Engineer: The target is a UrcA family protein from Rhizorhapis, possibly just one domain of it: MRARNGFAKTMLAAAGLILTSAPALASDRSVEVRYEDLDLSSDSGASTLQQRVKRAVQKVCGRADIRNITEMQDMQRCRNEASARSSRDVALAMESARNGERLASLTVEK

The starting binder is a nanobody, numbered sequentially along its chain: QVQLVESGGGLAKPGGSLRLSCVATGTIVGTAITGWYRQAPGKDRELVAEIFFDGTTNYADSVKGRFTISRDDAKNAVYLQMSDLKSEDTAVYYCNILRASGRGFRLESDDYWGQGTRVTVSS

Predicted starting complex, target first:
Amino acid sequence: MRARNGFAKTMLAAAGLILTSAPALASDRSVEVRYEDLDLSSDSGASTLQQRVKRAVQKVCGRADIRNITEMQDMQRCRNEASARSSRDVALAMESARNGERLASLTVEK
Amino acid sequence: QVQLVESGGGLAKPGGSLRLSCVATGTIVGTAITGWYRQAPGKDRELVAEIFFDGTTNYADSVKGRFTISRDDAKNAVYLQMSDLKSEDTAVYYCNILRASGRGFRLESDDYWGQGTRVTVSS
Repeated sequence: MRARNGFAKTMLAAAGLILTSAPALASDRSVEVRYEDLDLSSDSGASTLQQRVKRAVQKVCGRADIRNITEMQDMQRCRNEASARSSRDVALAMESARNGERLASLTVEK
Repeated sequence: QVQLVESGGGLAKPGGSLRLSCVATGTIVGTAITGWYRQAPGKDRELVAEIFFDGTTNYADSVKGRFTISRDDAKNAVYLQMSDLKSEDTAVYYCNILRASGRGFRLESDDYWGQGTRVTVSS
């Protein structure tokens, strides 16, 4: 921050081991699910949103080698947790639409 | 500012009953997803029961048939009726409210938590 000028010399987060490597992976594991094209008051619109969310959960949780028990357990935990959070977000999206609010997307996070 | 005040915890014997109450101010429980979570010593916090806008409910398998969540919109309150209590129900119980924040075009949500009410079930 301080002083853009000459900052090349001090931006060295000399603050030790700045995890410049790890945080990006965590923050990059999210998927935006758009639904502005759906009528969430209809059964077909609601069902379509739920399917989009299901696919997004699979995407953020990735795939596991079925021969690796730890990877399979981690993937299943991820899917269970992301699905639970996303089901609540879907319910909030549907309630917002019922109240006339114009929301266009929700985010599925790992 | 949202405030959640839990009450109704205490000591119970196995097979007994308790009723937890959560009274909210600063938000309307009827327009949110509300619920109860619990945390036993040394364990992660887990969902116990939740109730959605339309009255639909969801329960943890361990409490199905014994606990009932309900909402009173006039009192702006959420209740957990606990029956047939067991020692494994011993925990601190927290009220939770999840609601859409209404900002921008993306759905965002706010989580609110009470400070907890302790339930101890022992013979």

How does it sit?

Analyst: Every structure and outcome here comes from a prediction, with nothing measured in an assay. The binder's Ile33, Phe52, Phe53 and Leu98 rest against a target helix bearing Arg88, Ala91, Leu92 and Glu95, and its Glu50 forms a salt bridge with that Arg88. In CDR3, Phe105 and Leu107 make backbone hydrogen bonds with the target's Ala104 and Ser105, at the start of a strand. This design is the first baseline.

Engineer: What does E50D/F53Y do in CDR2?

Analyst: Predicted binding is sharply reduced, and no reliable pose emerges. Aspartate keeps the charge of the binder's Glu50 but may be too short to reach the target's Arg88. Tyrosine adds a hydroxyl to a ring that lay against the target's Ala91, Leu92 and Glu95. Either could be responsible.

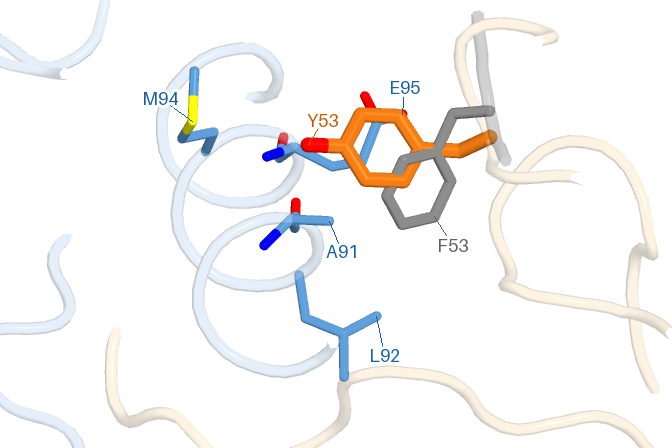
F53Y overlaid on the baseline pose near the target's Ala91, Leu92 and Glu95, with the old side chain gray, the new one orange and target residues blue. The close-ups each come from a single predicted structure, whose polar contacts are dashed; the text follows the consensus of the predictions, so the two can differ.

Engineer: And L98T/F105Y, in CDR3?

Analyst: Predicted binding is essentially unchanged, so the baseline stays. The smaller Thr98 only grazes the target's Arg88 and Leu92, but the binder's Phe52 and Ala100 pick up packing on them, perhaps compensating. Tyr105 keeps the backbone bond to the target's Ala104 and loses the one to Ser105.

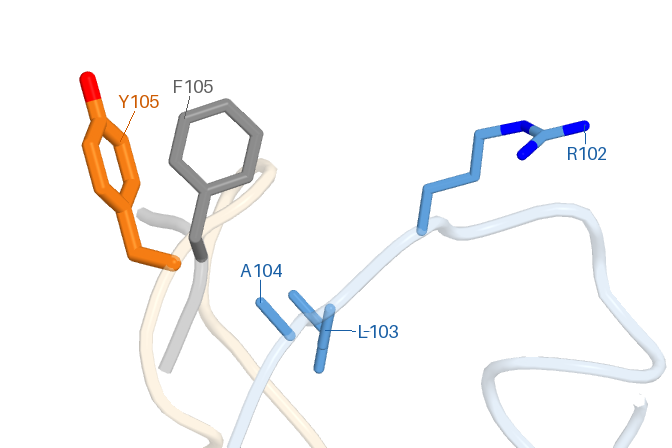
F105Y beside the target's Arg102, Leu103 and Ala104.

Engineer: What about F53M/F105L/L107E?

Analyst: This mutant comes out far behind in the prediction, with no dependable pose. The binder's Leu107 nestled among the target's Asp89, Leu92, Ala93, Leu103 and Leu106. Glutamate would bring a negative charge into that mostly greasy pocket, beside an aspartate. That is a plausible cause, though two aromatic rings also disappear.

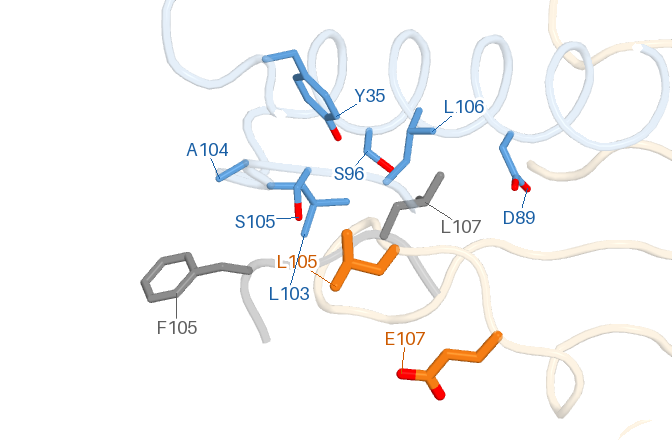
L107E and F105L overlaid on the baseline pose, near the target's Asp89, Leu103, Ala104 and Leu106.

Engineer: How does E50H/L98K/R99V fare?

Analyst: Computed binding goes down steeply, and the binder has no clear placement. His50 gives up the negative charge that paired with the target's Arg88, while Lys98 puts a positive one near it, so the electrostatics may be unfavorable. Val99 replaces a CDR3 arginine that only brushed the target's Leu92.

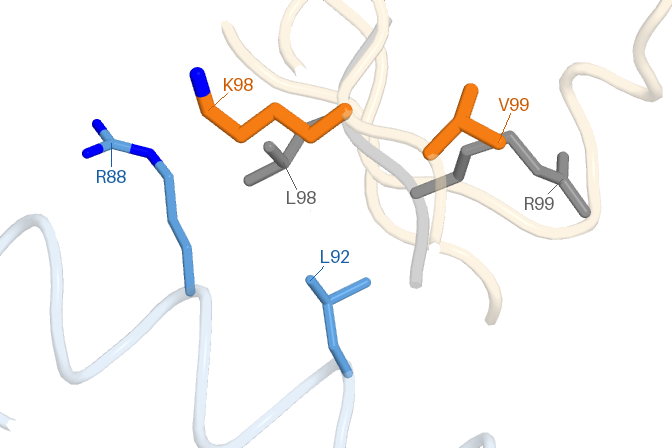
L98K and R99V overlaid on the baseline pose, with the target's Arg88 and Leu92.

Engineer: Suppose the mutations are L98K/L107W.

Analyst: The pair is expected to hurt badly, and the pose becomes uncertain. Lysine again replaces the binder leucine lying against the target's Arg88 and Leu92. Tryptophan is hydrophobic but may be too bulky for the pocket the binder's Leu107 occupies.

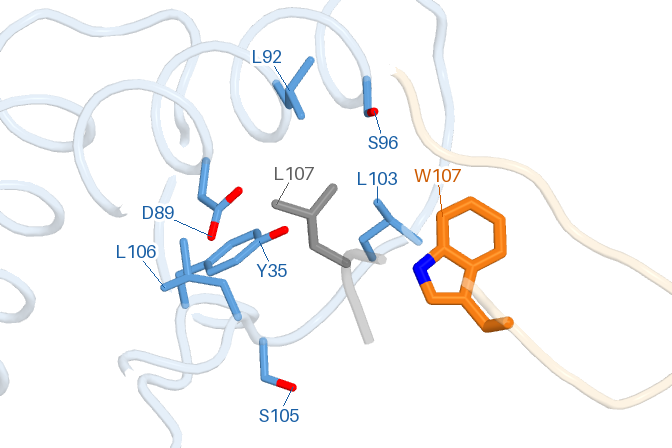
L107W overlaid on the baseline pose, among the target's Asp89, Leu92, Leu103 and Leu106.

Engineer: What happens with R99M/R106T?

Analyst: The modelled interface deteriorates severely, leaving no trustworthy pose. Both CDR3 arginines made only glancing contact, Arg99 with the target's Leu92 and Arg106 with its Glu32, Leu103, Ser105 and Thr107. Those contacts don't explain the loss; loop shape or charge might.

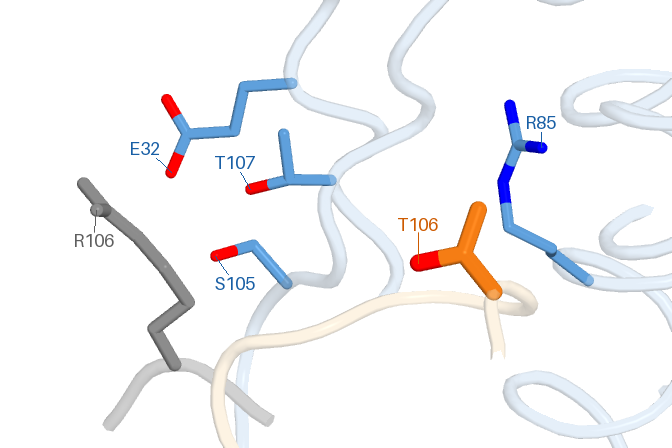
R106T overlaid on the baseline pose, near the target's Glu32, Ser105 and Thr107.

Engineer: And R99M/L107G?

Analyst: Predicted binding is greatly reduced, without a settled pose. Glycine at binder position 107 would empty the pocket and could loosen the backbone that bonds to the target's Ser105. R99M is present too, so the cause remains ambiguous.

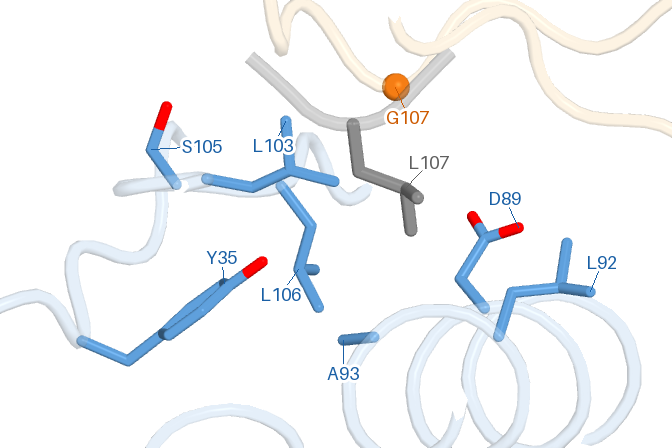
L107G overlaid on the baseline pose, by the target's Leu92, Ala93, Leu103 and Leu106.

Engineer: Where does F53R/G104S land?

Analyst: It comes out behind in the prediction, in a shifted pose. The binder's Arg53 forms salt bridges with the target's Glu95 and Glu101, plus a backbone hydrogen bond to Glu95, while Ser104 in CDR3 grazes the target's Leu103 as glycine did. The binder's Tyr37 gains a hydrogen bond to the target's Arg88 and its Asp54 pairs with the target's Arg98, but Ile33 and Glu50 lose their hold on Arg88. New salt bridges need not add up to a better interface.

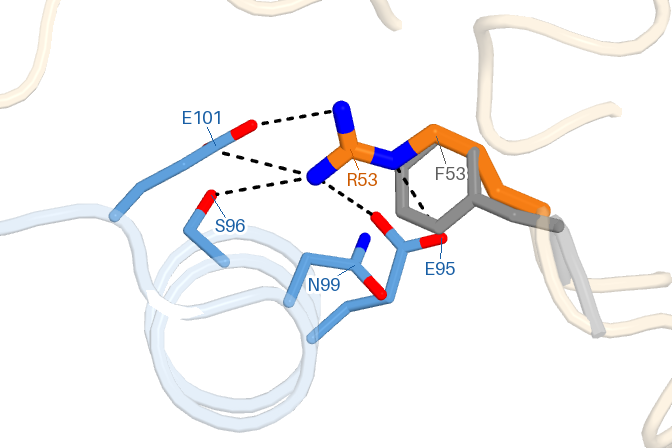
F53R near the target's Glu95, Asn99 and Glu101, with the old binder overlaid on the new pose.

Engineer: What does F105Y/L107V give?

Analyst: Computed binding goes down heavily, and the placement is unreliable. Tyr105 was tolerated alongside L98T, so suspicion falls on the binder's Val107. Shorter than leucine and branched nearer the backbone, it may not fill the space between the target's Leu92, Leu103 and Leu106.

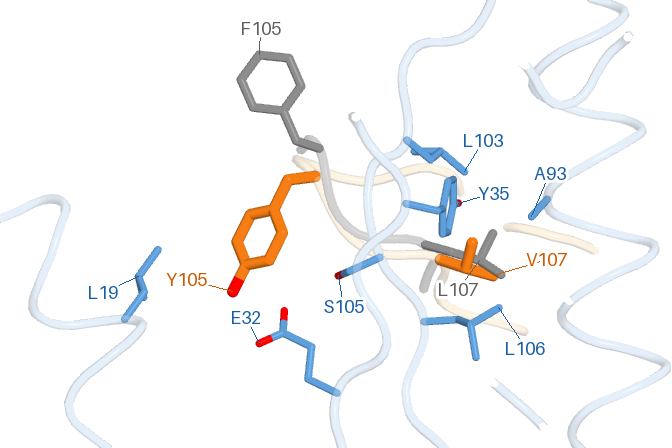
L107V and F105Y near the target's Tyr35, Ala93, Leu103 and Leu106.

Engineer: How about S101R/F105R, both in CDR3?

Analyst: Predicted binding is improved, and this mutant becomes the baseline. The binder's Arg105 keeps both backbone bonds to the target's Ala104 and Ser105, packs against Ala104, and adds a salt bridge with the target's Glu36. Arginine's long, charged side chain suits that acidic neighbor. Binder position 101 has no lasting contact before or after, so Arg105 is the likelier contributor, though it is not tested alone.

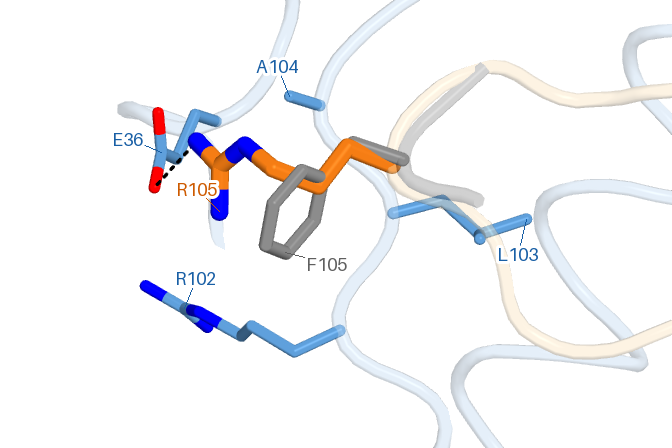
F105R with the target's Glu36, Leu103 and Ala104.

Engineer: From there, what does I33F/S109T do?

Analyst: The modelled interface deteriorates drastically, and no pose is convincing. The binder's Ile33, in CDR1, sat against the target's Arg88 and Leu92, where a phenyl ring may crowd the helix. Thr109 adds a methyl to a CDR3 serine that just skimmed the target's Asp89 and Leu92.

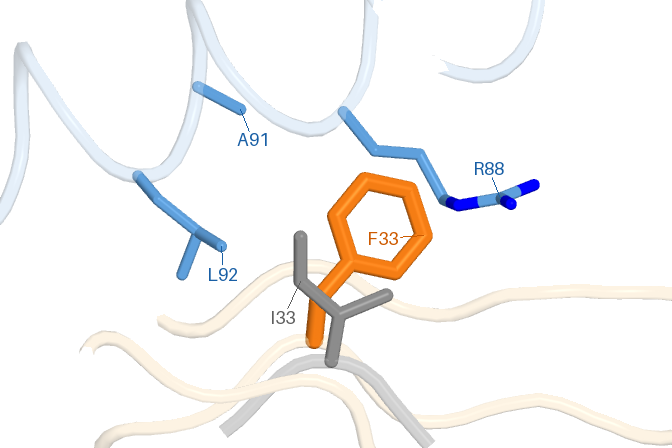
I33F against the target's Arg88, Ala91 and Leu92.

Engineer: And F53Y/R99Y?

Analyst: These are expected to hurt substantially, with the pose left in doubt. The binder's Phe53 again gains a hydroxyl beside the target helix, and its lightly contacting Arg99 is replaced. Both kinds of change have accompanied earlier losses, but neither appears alone.

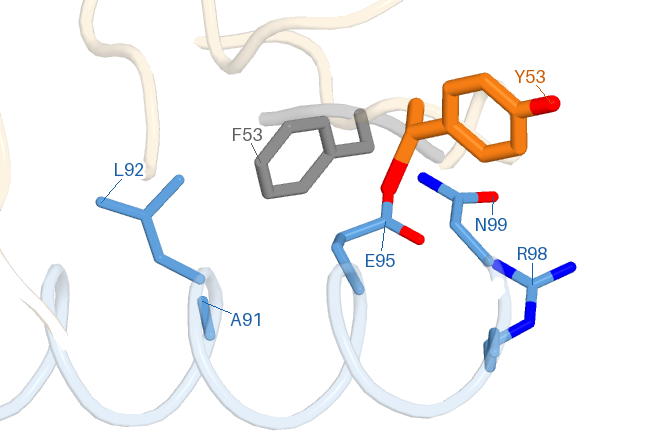
F53Y near the target's Ala91, Leu92 and Glu95.

Engineer: What is the result of I33L/A100L/L107F?

Analyst: It finishes far behind in the prediction, with no firm placement. All three binder positions stay hydrophobic and all bordered the target's Leu92. Leu33 branches differently, while Leu100 and Phe107 add bulk, so a poor fit of shapes is a reasonable guess.

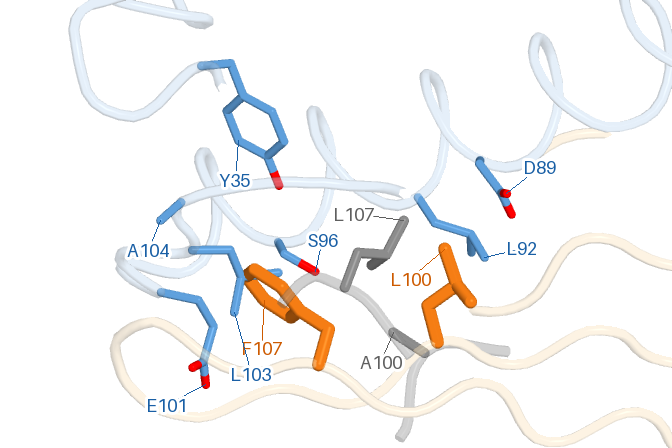
L107F and A100L overlaid on the baseline pose, around the target's Leu92, Ser96 and Leu103.

Engineer: What about F53Y/G104Y/R105S?

Analyst: Computed binding goes down by a wide margin, and the pose is unresolved. Serine at binder position 105 cannot make the salt bridge to the target's Glu36. Tyr104 puts a large ring where a flexible glycine skimmed the target's Leu103, and F53Y recurs, so there are several possible causes.

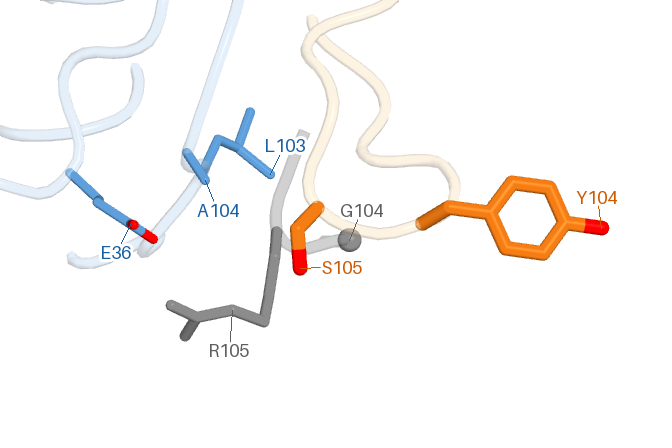
R105S and G104Y near the target's Glu36, Leu103 and Ala104.

Engineer: How does F52D/R103F turn out?

Analyst: Predicted binding is strongly reduced, and no credible pose remains. The binder's Phe52, in CDR2, rested on the target's Arg88 and Ala91, and its Arg103, in CDR3, formed a salt bridge with the target's Glu101. The mutations remove a packing ring and a matching charge, and either loss may matter.

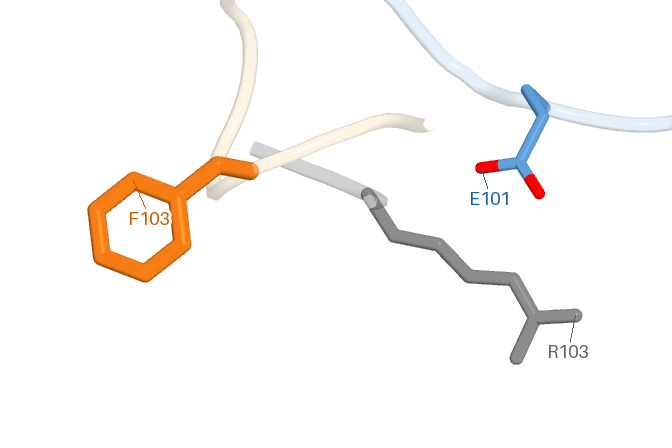
R103F beside the target's Glu101.

Engineer: And T31V/G102R?

Analyst: The modelled interface improves, making this the new baseline. In CDR1, Thr31 had no steady contact, whereas valine packs against the target's Glu95, Ser96 and Asn99. In CDR3, Gly102 hardly met the target's Glu101; arginine forms a salt bridge with it and leans on the target's Leu103. The pose shifts, and the target's Arg88 loses the binder's Glu50 and Ile33 while gaining a hydrogen bond from Tyr37. Either mutation could be helping.

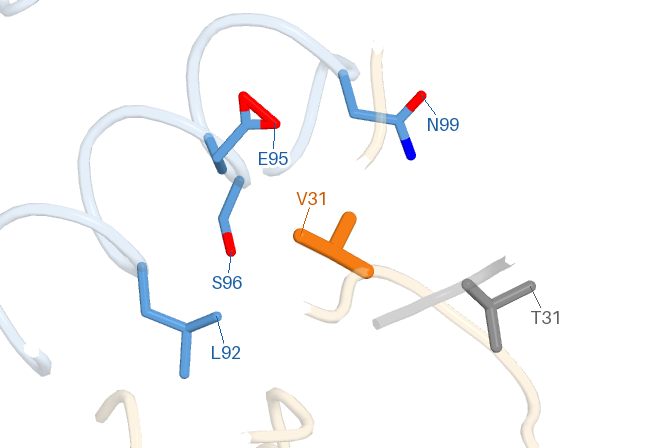
T31V near the target's Glu95, Ser96 and Asn99, with the old binder overlaid on the new pose.

Engineer: What does F53P/E108L/D111A do?

Analyst: This mutant comes out ahead in the prediction and is carried forward. In the baseline, the binder's Phe53 made a backbone hydrogen bond to the target's Glu95 and packed on Asn99; proline simply rests on Glu95. In CDR3, Glu108 grazed the target's Leu92 and Asp111 paired with its Arg88, and neither replacement holds a contact.

The binder's Glu50 and Ile33 return to the target's Arg88, and Phe52 to Ala91, while Val31 leaves Ser96 and Asn99. Proline may stiffen CDR2, or removing two acids may suit this acidic surface, but the effects cannot be separated.

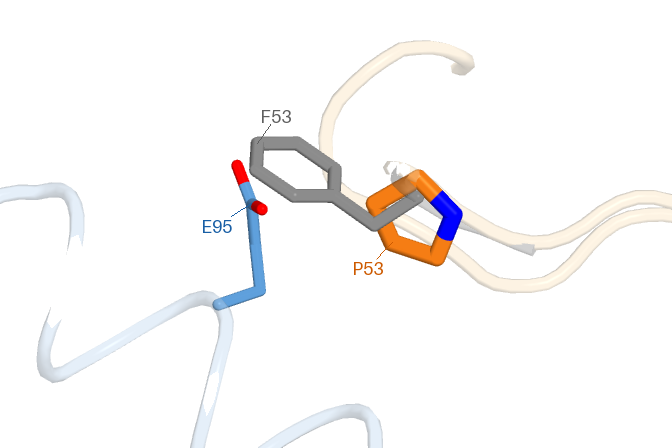
F53P beside the target's Glu95, with the old binder overlaid on the new pose.

Engineer: Which design is best overall?

Analyst: That one, carrying T31V/F53P/S101R/G102R/F105R/E108L/D111A. Its predicted binding is greatly improved over the start, and its interface is modelled with confidence: QVQLVESGGGLAKPGGSLRLSCVATGTIVGVAITGWYRQAPGKDRELVAEIFPDGTTNYADSVKGRFTISRDDAKNAVYLQMSDLKSEDTAVYYCNILRARRRGRRLLSDAYWGQGTRVTVSS

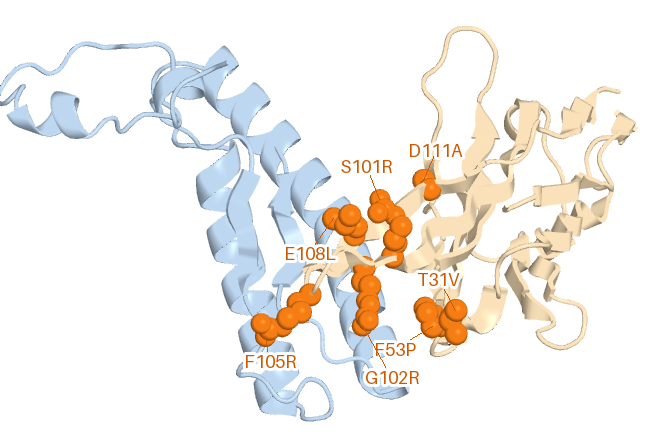
The final complex, with the target pale blue, the binder pale orange and side chains that differ from the start as orange spheres.

Engineer: So what does this target want from a binder?

Analyst: The predictions favor compact hydrophobic side chains on its helix: the binder's Ile33, Leu98 and Ala100 around the target's Leu92, with Phe52 on Ala91 and Pro53 on Glu95. They favor leucine at binder position 107, filling the pocket between helix and strand, while the backbone at 105 and 107 bonds to the target's Ala104 and Ser105.

Around that core they favor complementary polar groups. The binder's Glu50 meets the target's Arg88, Arg105 meets Glu36, Arg106 meets Glu32, and Ser109 hydrogen-bonds to Asp89. Arginines at binder positions 102 and 103 also seem to suit the target loop carrying Glu101 and Leu103.

They argue against replacing the binder's Leu107 or Arg99, and against lysine at 98 or tyrosine at 53. Every mutant with one of those changes falls far behind in predicted binding, though each also carries other mutations, so the individual blame is inferred.